Student: How can a binder grip a helical surface where greasy side chains, which favor burial, lie beside charged ones, which need water or a partner? That is the problem at this site on a DUF4145 domain-containing protein from Actinomycetes.

The target sequence is MQLDPRARRCVVEALAAYCQGLFLGCASMLGAASEGAWYVAGEQLRHLDARLARALDGDNIVTVMNRISEVLRQTRTLRITVDELRAQAALLRQLRNYGVHPRSDHLERYFTDSGAAILLMETHTYLGRLTDAVSTCLTDHDESAEE

The starting minibinder, of 83 residues, is MSLRAEMEEFLSLLRPFVSPSDPEVQEVYDELKEELEEIMEAMDDADDDDDDDEEDEAAFYAAAYRYIRRFRRAMARRRRRRR

Predicted complex (target, then binder):
């Protein structure tokens, strides 16, 4: 239930940026929180899948998220959740990379007071859901191993 | 409960910005805390009824959205005073 300490720090920094009207900075820090949370999730799950463990030894976050998603989807009740988590991760990555996207005008709504406030709330909830998904997956694997 | 823990976590994220030297920011924080505590009490009272979790989540998000924006405005006024 509690956010990972590194993710929490990034969210607090995003709040600080938001309070100063630095909405691009807010979104970038939320993207950093998201990537950090996925690496933490990967470390918690690495013993379940050798391909995930190898991905974590590399430095490609997309490969890491793909392997985590494969592990999480082994728990049937998480399959829709994984799709939702991946969608939010993709949005936050696009926002962090704002200056290089050729179609970034649809993202500009997030760089306002109201847009950034919504993004902060959505990200807070999303990070909690990722943490919960990992816990559910670990519990499911422990129960299966007892059979 | 994930929603109760989520609300408590949200309050804790705002706490570092709260200072006794700025009563406006403190007031916004305290009002948010009271509103979230009312939602949590309603959650406890509805344990015998099965169907209000979505309404409680919606109430949390509405309060959080409104108060995070008020918090920013209070913080901006605090920053101008310090200059």
């Amino acid at each position: 239930m509690q956010l990972d300490p590194r993710a929490r720090r990034c969210v607090v920094e995003a709040l600080a940026a938001y309070c100063q009207g630095l909405f691009l900075g807010c979104a970038s820090m939320l993207g950093a929180a998201s990537e950090g949370a996925w690496y933490v999730a990967g470390e918690q799950l690495r013993h379940l899948d050798a391909r995930l463990a190898r991905a974590l030894d590399g430095d490609n976050i997309v490969t890491v998220m793909n392997r985590i998603s494969e592990v999480l989807r082994q728990t049937r009740t998480l399959r829709i959740t994984v799709d939702e988590l991946r969608a939010q991760a993709a949005l936050l990555r696009q926002l962090r990379n704002y200056g290089v996207h050729p179609r970034s005008d649809h993202l500009e709504r997030y760089f306002t007071d109201s847009g950034a406030a919504i993004l902060l709330m959505e990200t807070h909830t999303y990070l909690g859901r990722l943490t919960d998904a990992v816990s559910t997956c670990l519990t499911d694997h422990d129960e299966s191993a007892e059979e | 409960m994930s929603l109760r823990a989520e609300m408590e976590e949200f309050l804790s994220l705002l706490r570092p910005f709260v200072s006794p030297s700025d009563p406006e920011v403190q007031e916004v924080y305290d009002e948010l805390k009271e509103e979230l505590e009312e939602i949590m009490e309603a959650m406890d009272d509805a344990d015998d009824d099965d169907d209000d979790d979505e309404e409680d989540e919606a109430a949390f998000y509405a309060a959080a959205y409104r108060y995070i924006r008020r918090f920013r405005r209070a913080m901006a006024r605090r920053r101008r005073r310090r200059r």

Tutor: Every structure and effect we discuss is a model's prediction, untested by experiment. Each mutant is compared with the template, the best design so far.

Student: Binder F60, in helix 3, rests against target M121. Would F to L at position 60 help or hurt the interaction?

Tutor: Hurt, the model predicts. No reliable pose emerges. Leucine may be a poorer partner for methionine than a broad aromatic ring.

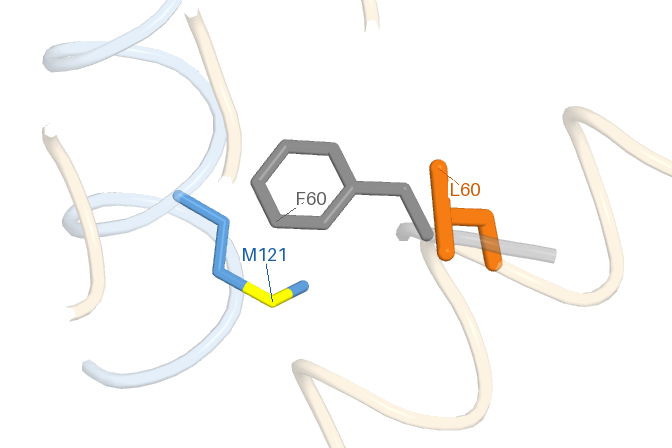
F to L at position 60 beside target M121, with old side chains gray, new ones orange and target residues blue. Throughout, dashed lines are the polar contacts of just the one model drawn; a bond that most other predictions lack is treated as absent in the text.

Student: Take E to A at position 9, Y to F at 61, Y to I at 65 and R to M at 72. Binder E9 and R72 form salt bridges with target R8 and D113, while the tyrosines cover target M121, T125, S114, A117 and I118. Does this mutant enhance binding?

Tutor: No, predicted binding falls sharply, and the pose is uncertain. Removing both charge pairs could explain it, but no mutation is isolated.

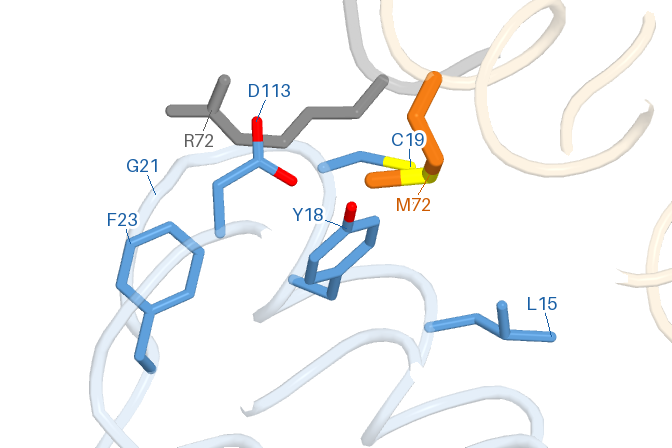
R to M at position 72, overlaid on the earlier pose, near target Y18, C19, F23 and D113.

Student: Binder M1 grazes the target's own M1. Does M to K at position 1 favor binding or disfavor it?

Tutor: Neither, the prediction suggests. The lysine only brushes target D132, probably too loosely to matter.

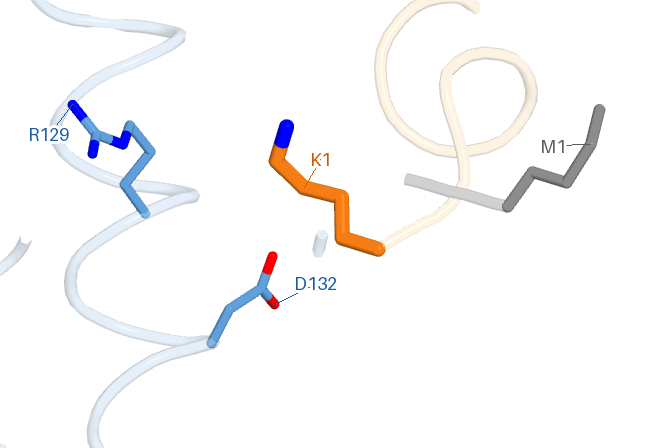
M to K at position 1, with the old binder overlaid on the new pose, near target R129 and D132.

Student: Now L to Q at position 13, F to I at 17, Y to K at 65 and M to L at 75. The originals touch, respectively, target R8 and V11; V12, L15 and A16; S114, A117 and I118; and C19. Does this weaken the interaction?

Tutor: Yes, greatly, in the model, which cannot place the binder with confidence. Polar groups on greasy patches may be costly, though any of these mutations could contribute.

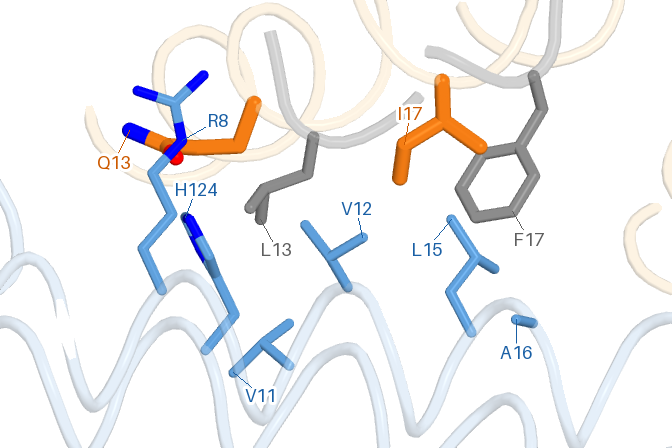
L to Q at position 13 and F to I at 17, near target R8, V11, V12, L15 and A16.

Student: Binder F10 lies against target M121 and H124. Is F to L at position 10 a stronger binder, a weaker binder or no change?

Tutor: A weaker binder is predicted, with no dependable pose. Leucine probably cannot cover those residues as the flat ring does.

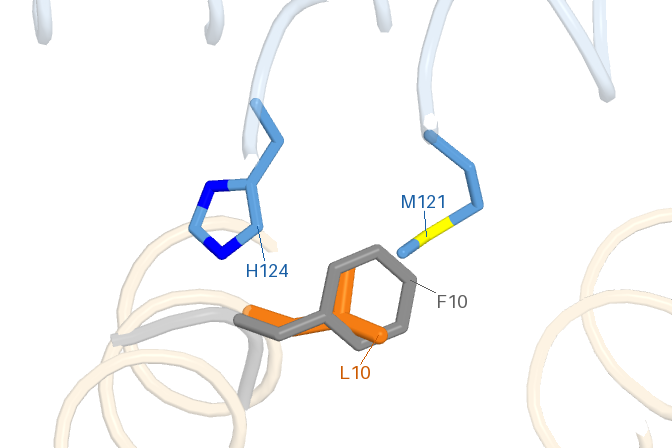
F to L at position 10, overlaid on the earlier pose, near target M121 and H124.

Student: Binder F17 covers target V12, L15 and A16. Would F to M at position 17 help or hurt?

Tutor: It is expected to hurt, and the pose is unresolved. Methionine is also greasy, so the ring's shape and rigidity may be what counts.

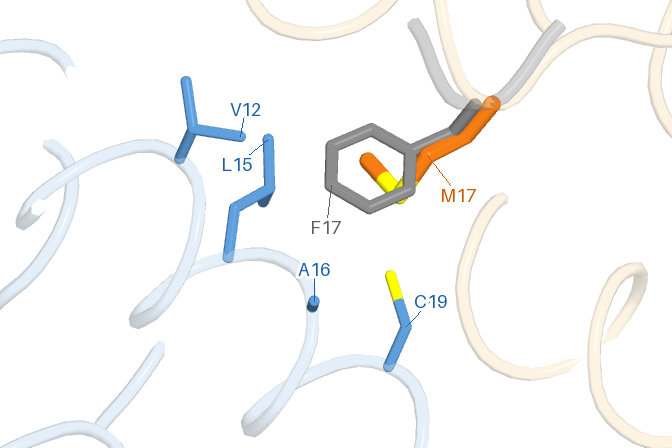
F to M at position 17, near target V12, L15, A16 and C19.

Student: Binder E6 packs and hydrogen-bonds with target H124 and T125. Does E to K at position 6 enhance binding?

Tutor: No, computed binding is about unaltered. Lysine only skims both residues, suggesting that glutamate's hydrogen bonds add little.

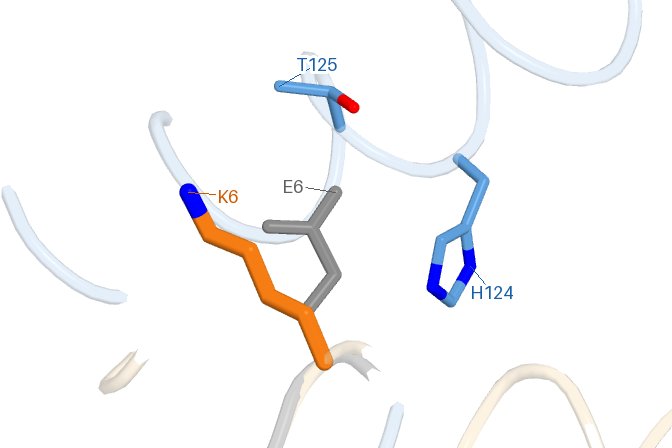
E to K at position 6, near target H124 and T125.

Student: Consider E to A at position 6, F to P at 10, Y to L at 61 and R to H at 69. The first three originals touch the patch of target M121, H124 and T125; binder R69 pairs with target D113. Is binding favored or disfavored?

Tutor: Heavily disfavored in the prediction, without a trustworthy pose. Proline may disrupt helix 1, and mostly neutral histidine is a poor salt-bridge partner, but the causes are entangled.

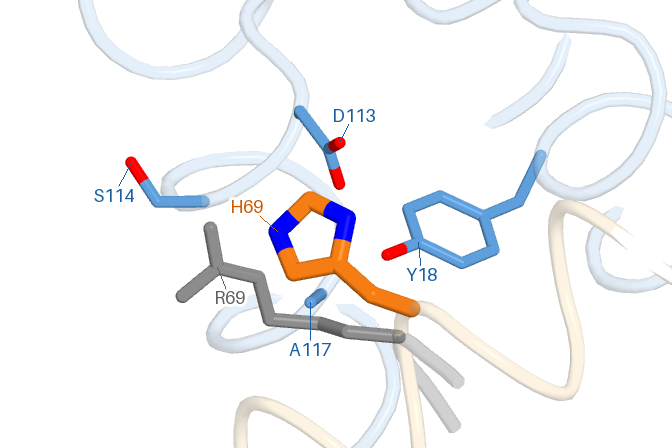
R to H at position 69, near target Y18, D113, S114 and A117.

Student: Binder E9 touches target L3 and H124 and pairs with target R8. Does E to D at position 9 weaken the interaction?

Tutor: No, the modelled interaction tightens greatly, and this becomes the template. D9 keeps the salt bridge and adds a hydrogen bond to target H124, which binder E6 lets go. The shorter acid seems to position its charge to serve both partners.

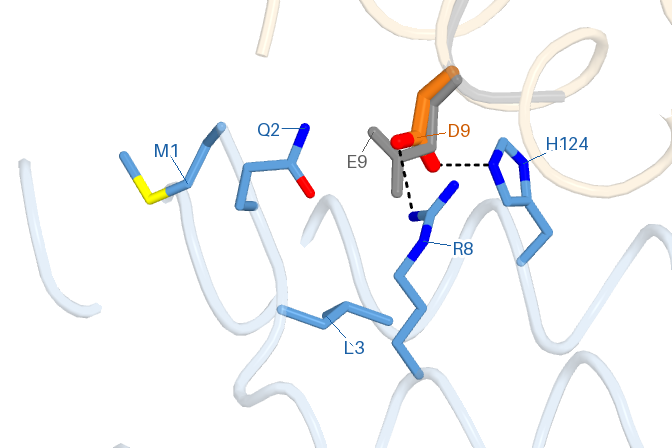
E to D at position 9, near target L3, R8 and H124.

Student: Binder D52, in helix 3, has no lasting target contact. Is D to A at position 52 stronger, weaker or unchanged?

Tutor: Essentially unchanged, by prediction. Alanine makes no lasting contact either, and binder R72 loses some packing against target D113 at no apparent cost.

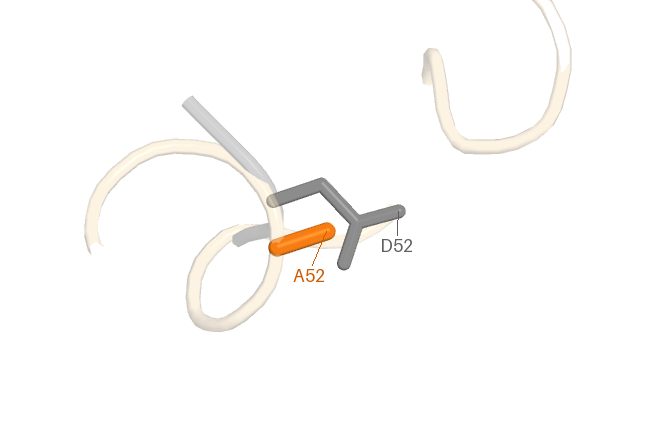
D to A at position 52, with no target residue close enough to draw.

Student: Next come M to Y at position 1, D to L at 9, F to W at 17 and Y to F at 65. The originals engage, respectively, target D132 through the backbone; R8 and H124; V12, L15 and A16; and the patch around A117. Help or hurt?

Tutor: The model says they hurt badly, and finds no convincing pose. Leucine cannot make aspartate's polar bonds and tryptophan may crowd its patch, but neither is examined alone.

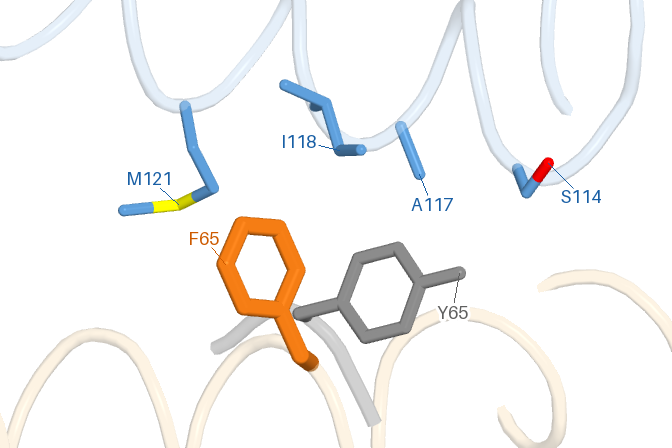
Y to F at position 65, overlaid on the earlier pose, near target S114, A117, I118 and M121.

Student: Binder L36, in helix 2, has no regular target contact. Does L to W at position 36 enhance binding?

Tutor: Yes, predicted binding improves, so we carry it forward. W36 has no steady target contact either. Binder E6 and D9 gain packing on target M121 and H124, respectively, while binder L13, F60 and Y61 lose contacts. Repacking within the binder is possible, but the contacts don't explain the gain.

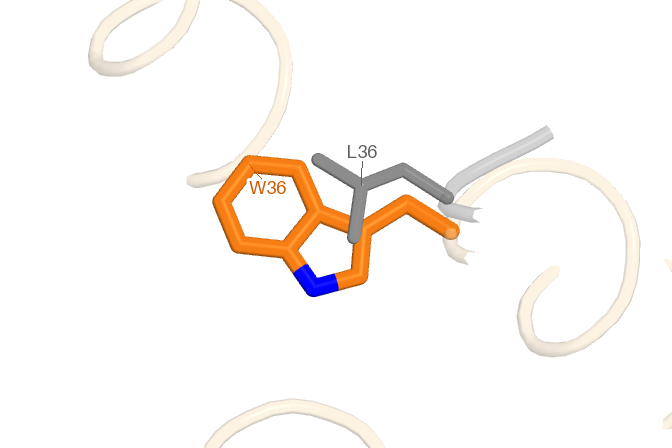
L to W at position 36, with no target residue close enough to draw.

Student: Binder F17 still covers target V12, L15 and A16. Does F to L at position 17 favor binding or disfavor it?

Tutor: It strongly disfavors it in the model. Leucine keeps target L15 and A16 but loses V12, although binder L13 regains target V11. Together with the methionine result, this suggests the patch needs phenylalanine's breadth.

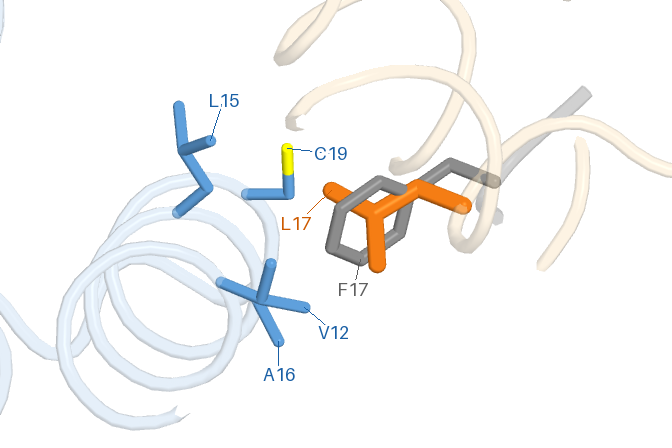
F to L at position 17, near target V12, L15, A16 and C19.

Student: Binder I68 nestles against target Y18, A117 and M121. Does I to L at position 68 weaken the interaction?

Tutor: No, the computed interaction is essentially unaffected, so the template stays. Leucine trades target M121 for L120, apparently an even exchange of greasy contacts.

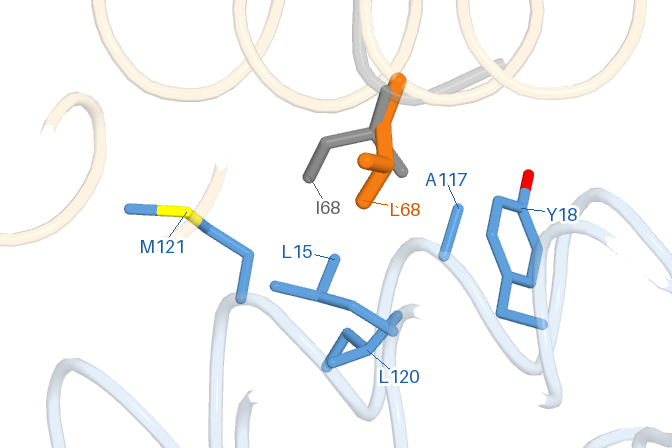
I to L at position 68, near target Y18, A117, L120 and M121.

Student: Combine I to L at position 68 with E to L at 6, F to Y at 60 and A to G at 64. All the originals touch target M121, binder F60 only faintly, and binder E6 also hydrogen-bonds to target T125. Stronger, weaker or no change?

Tutor: Stronger, as predicted, and this is the new template. Binder L6 packs against target M1, H124 and T125, and binder L68 spans target Y18, A117, L120 and M121. Binder Y60 and W36 now settle on target M121, while binder Y61 regains its hydrogen bond to target T125. G64 hardly touches the target and may make room for its neighbors, but no single mutation can take the credit.

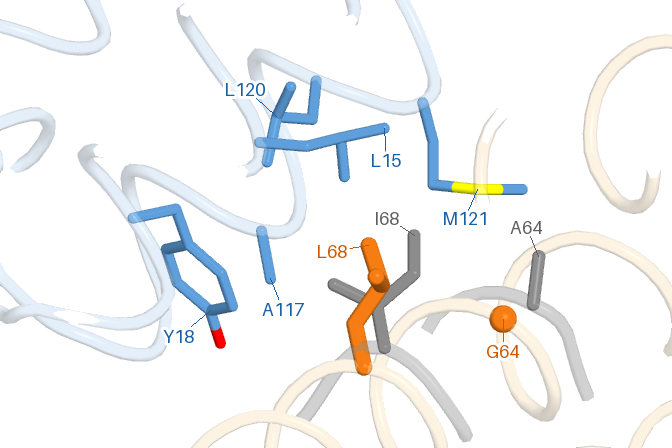
I to L at position 68 and A to G at 64, near target Y18, A117, L120 and M121.

Student: What about L to V at position 6, R to K at 69, R to L at 72 and R to V at 73? Binder L6 touches target M1, H124 and T125; binder R69 and R72 pair with target D113, which binder R73 brushes. Help or hurt?

Tutor: They are predicted to hurt severely. The pose shifts, both salt bridges vanish, and binder W36, Y60 and Y61 leave target M121. Binder K69 hydrogen-bonds to target S114 instead, and binder V6 keeps only target T125. The arginines may hold helix 3 in register, though the combination prevents a firm conclusion.

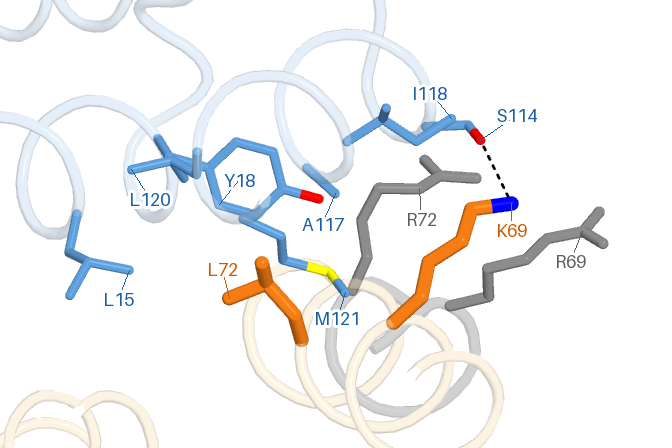
R to L at position 72 and R to K at 69, with the old binder overlaid on the new pose, near target Y18, S114, A117 and M121.

Student: Binder E57, in helix 3, makes no persistent target contact. Does E to S at position 57 enhance binding?

Tutor: No, modelled binding is about the same. Serine also stays off the target, and binder Y61 adds packing on target T125 without evident benefit.

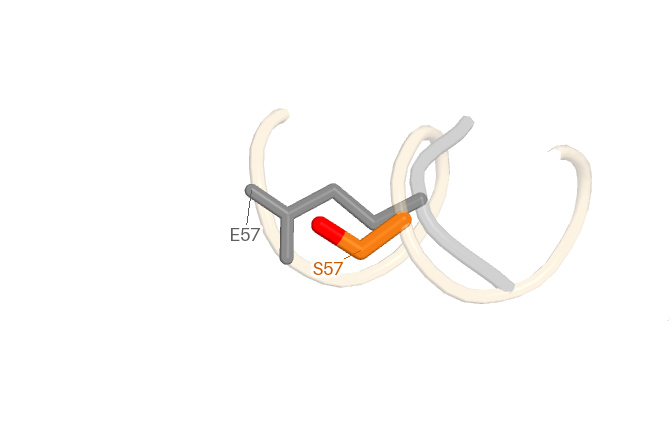
E to S at position 57, with no target residue close enough to draw.

Student: Binder L32, in helix 2, also lacks steady target contact. Does L to M at position 32 favor binding or disfavor it?

Tutor: Neither, the model suggests. Methionine stays off the interface and is presumably a comparable greasy substitute.

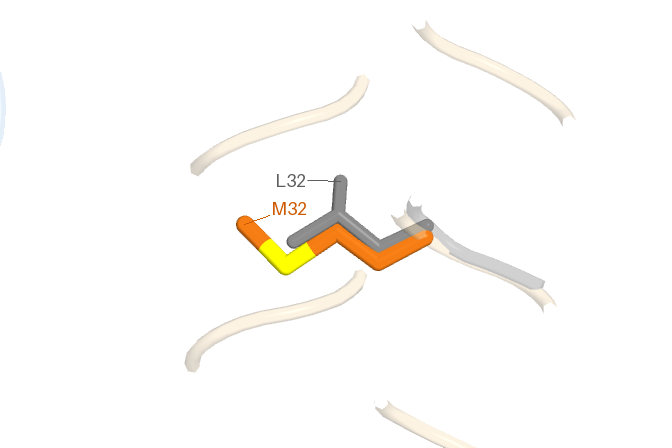
L to M at position 32, with no target residue close enough to draw.

Student: Binder M40, in the same helix, has no consistent target contact. Does M to A at position 40 weaken the interaction?

Tutor: No, it is predicted to be largely unaffected. Alanine makes no steady contact either, so bulk here seems dispensable.

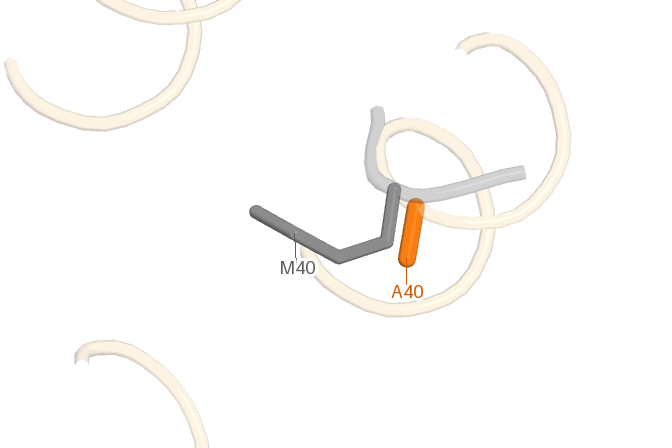
M to A at position 40, with no target residue close enough to draw.

Student: Which design comes out best?

Tutor: The template carrying E to L at position 6, E to D at 9, L to W at 36, F to Y at 60, A to G at 64 and I to L at 68. Its predicted binding is far better than the start's, with a confidently modelled interface.

Its sequence is MSLRALMEDFLSLLRPFVSPSDPEVQEVYDELKEEWEEIMEAMDDADDDDDDDEEDEAAYYAAGYRYLRRFRRAMARRRRRRR

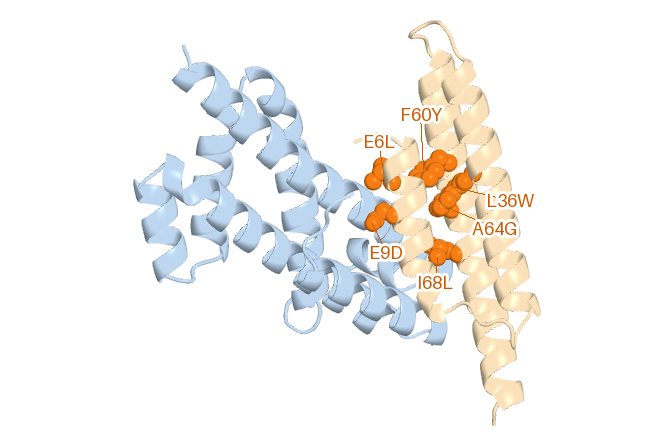
The final complex, with the target pale blue, the binder pale orange and side chains that differ from the start as orange spheres.

Student: So what does this target want from a binder?

Tutor: The predictions favor a greasy, aromatic center with well-placed charges at its edges. On helix 1, they favor phenylalanine at 17 over target V12, L15 and A16, phenylalanine at 10 against target M121 and H124, and the short acid D9 between target R8 and H124. Binder W36, Y60, Y61 and Y65 surround target M121, and either leucine or isoleucine suits 68. Binder R69 and R72 pair with target D113, though their value is inferred only from combined mutations.

The predictions argue against replacing the rings at 10, 17 or 60 with the aliphatic side chains tried, and against combinations that strip the salt bridges. The mutations at binder positions 32, 40, 52 and 57, away from the interface, offer no expected gain.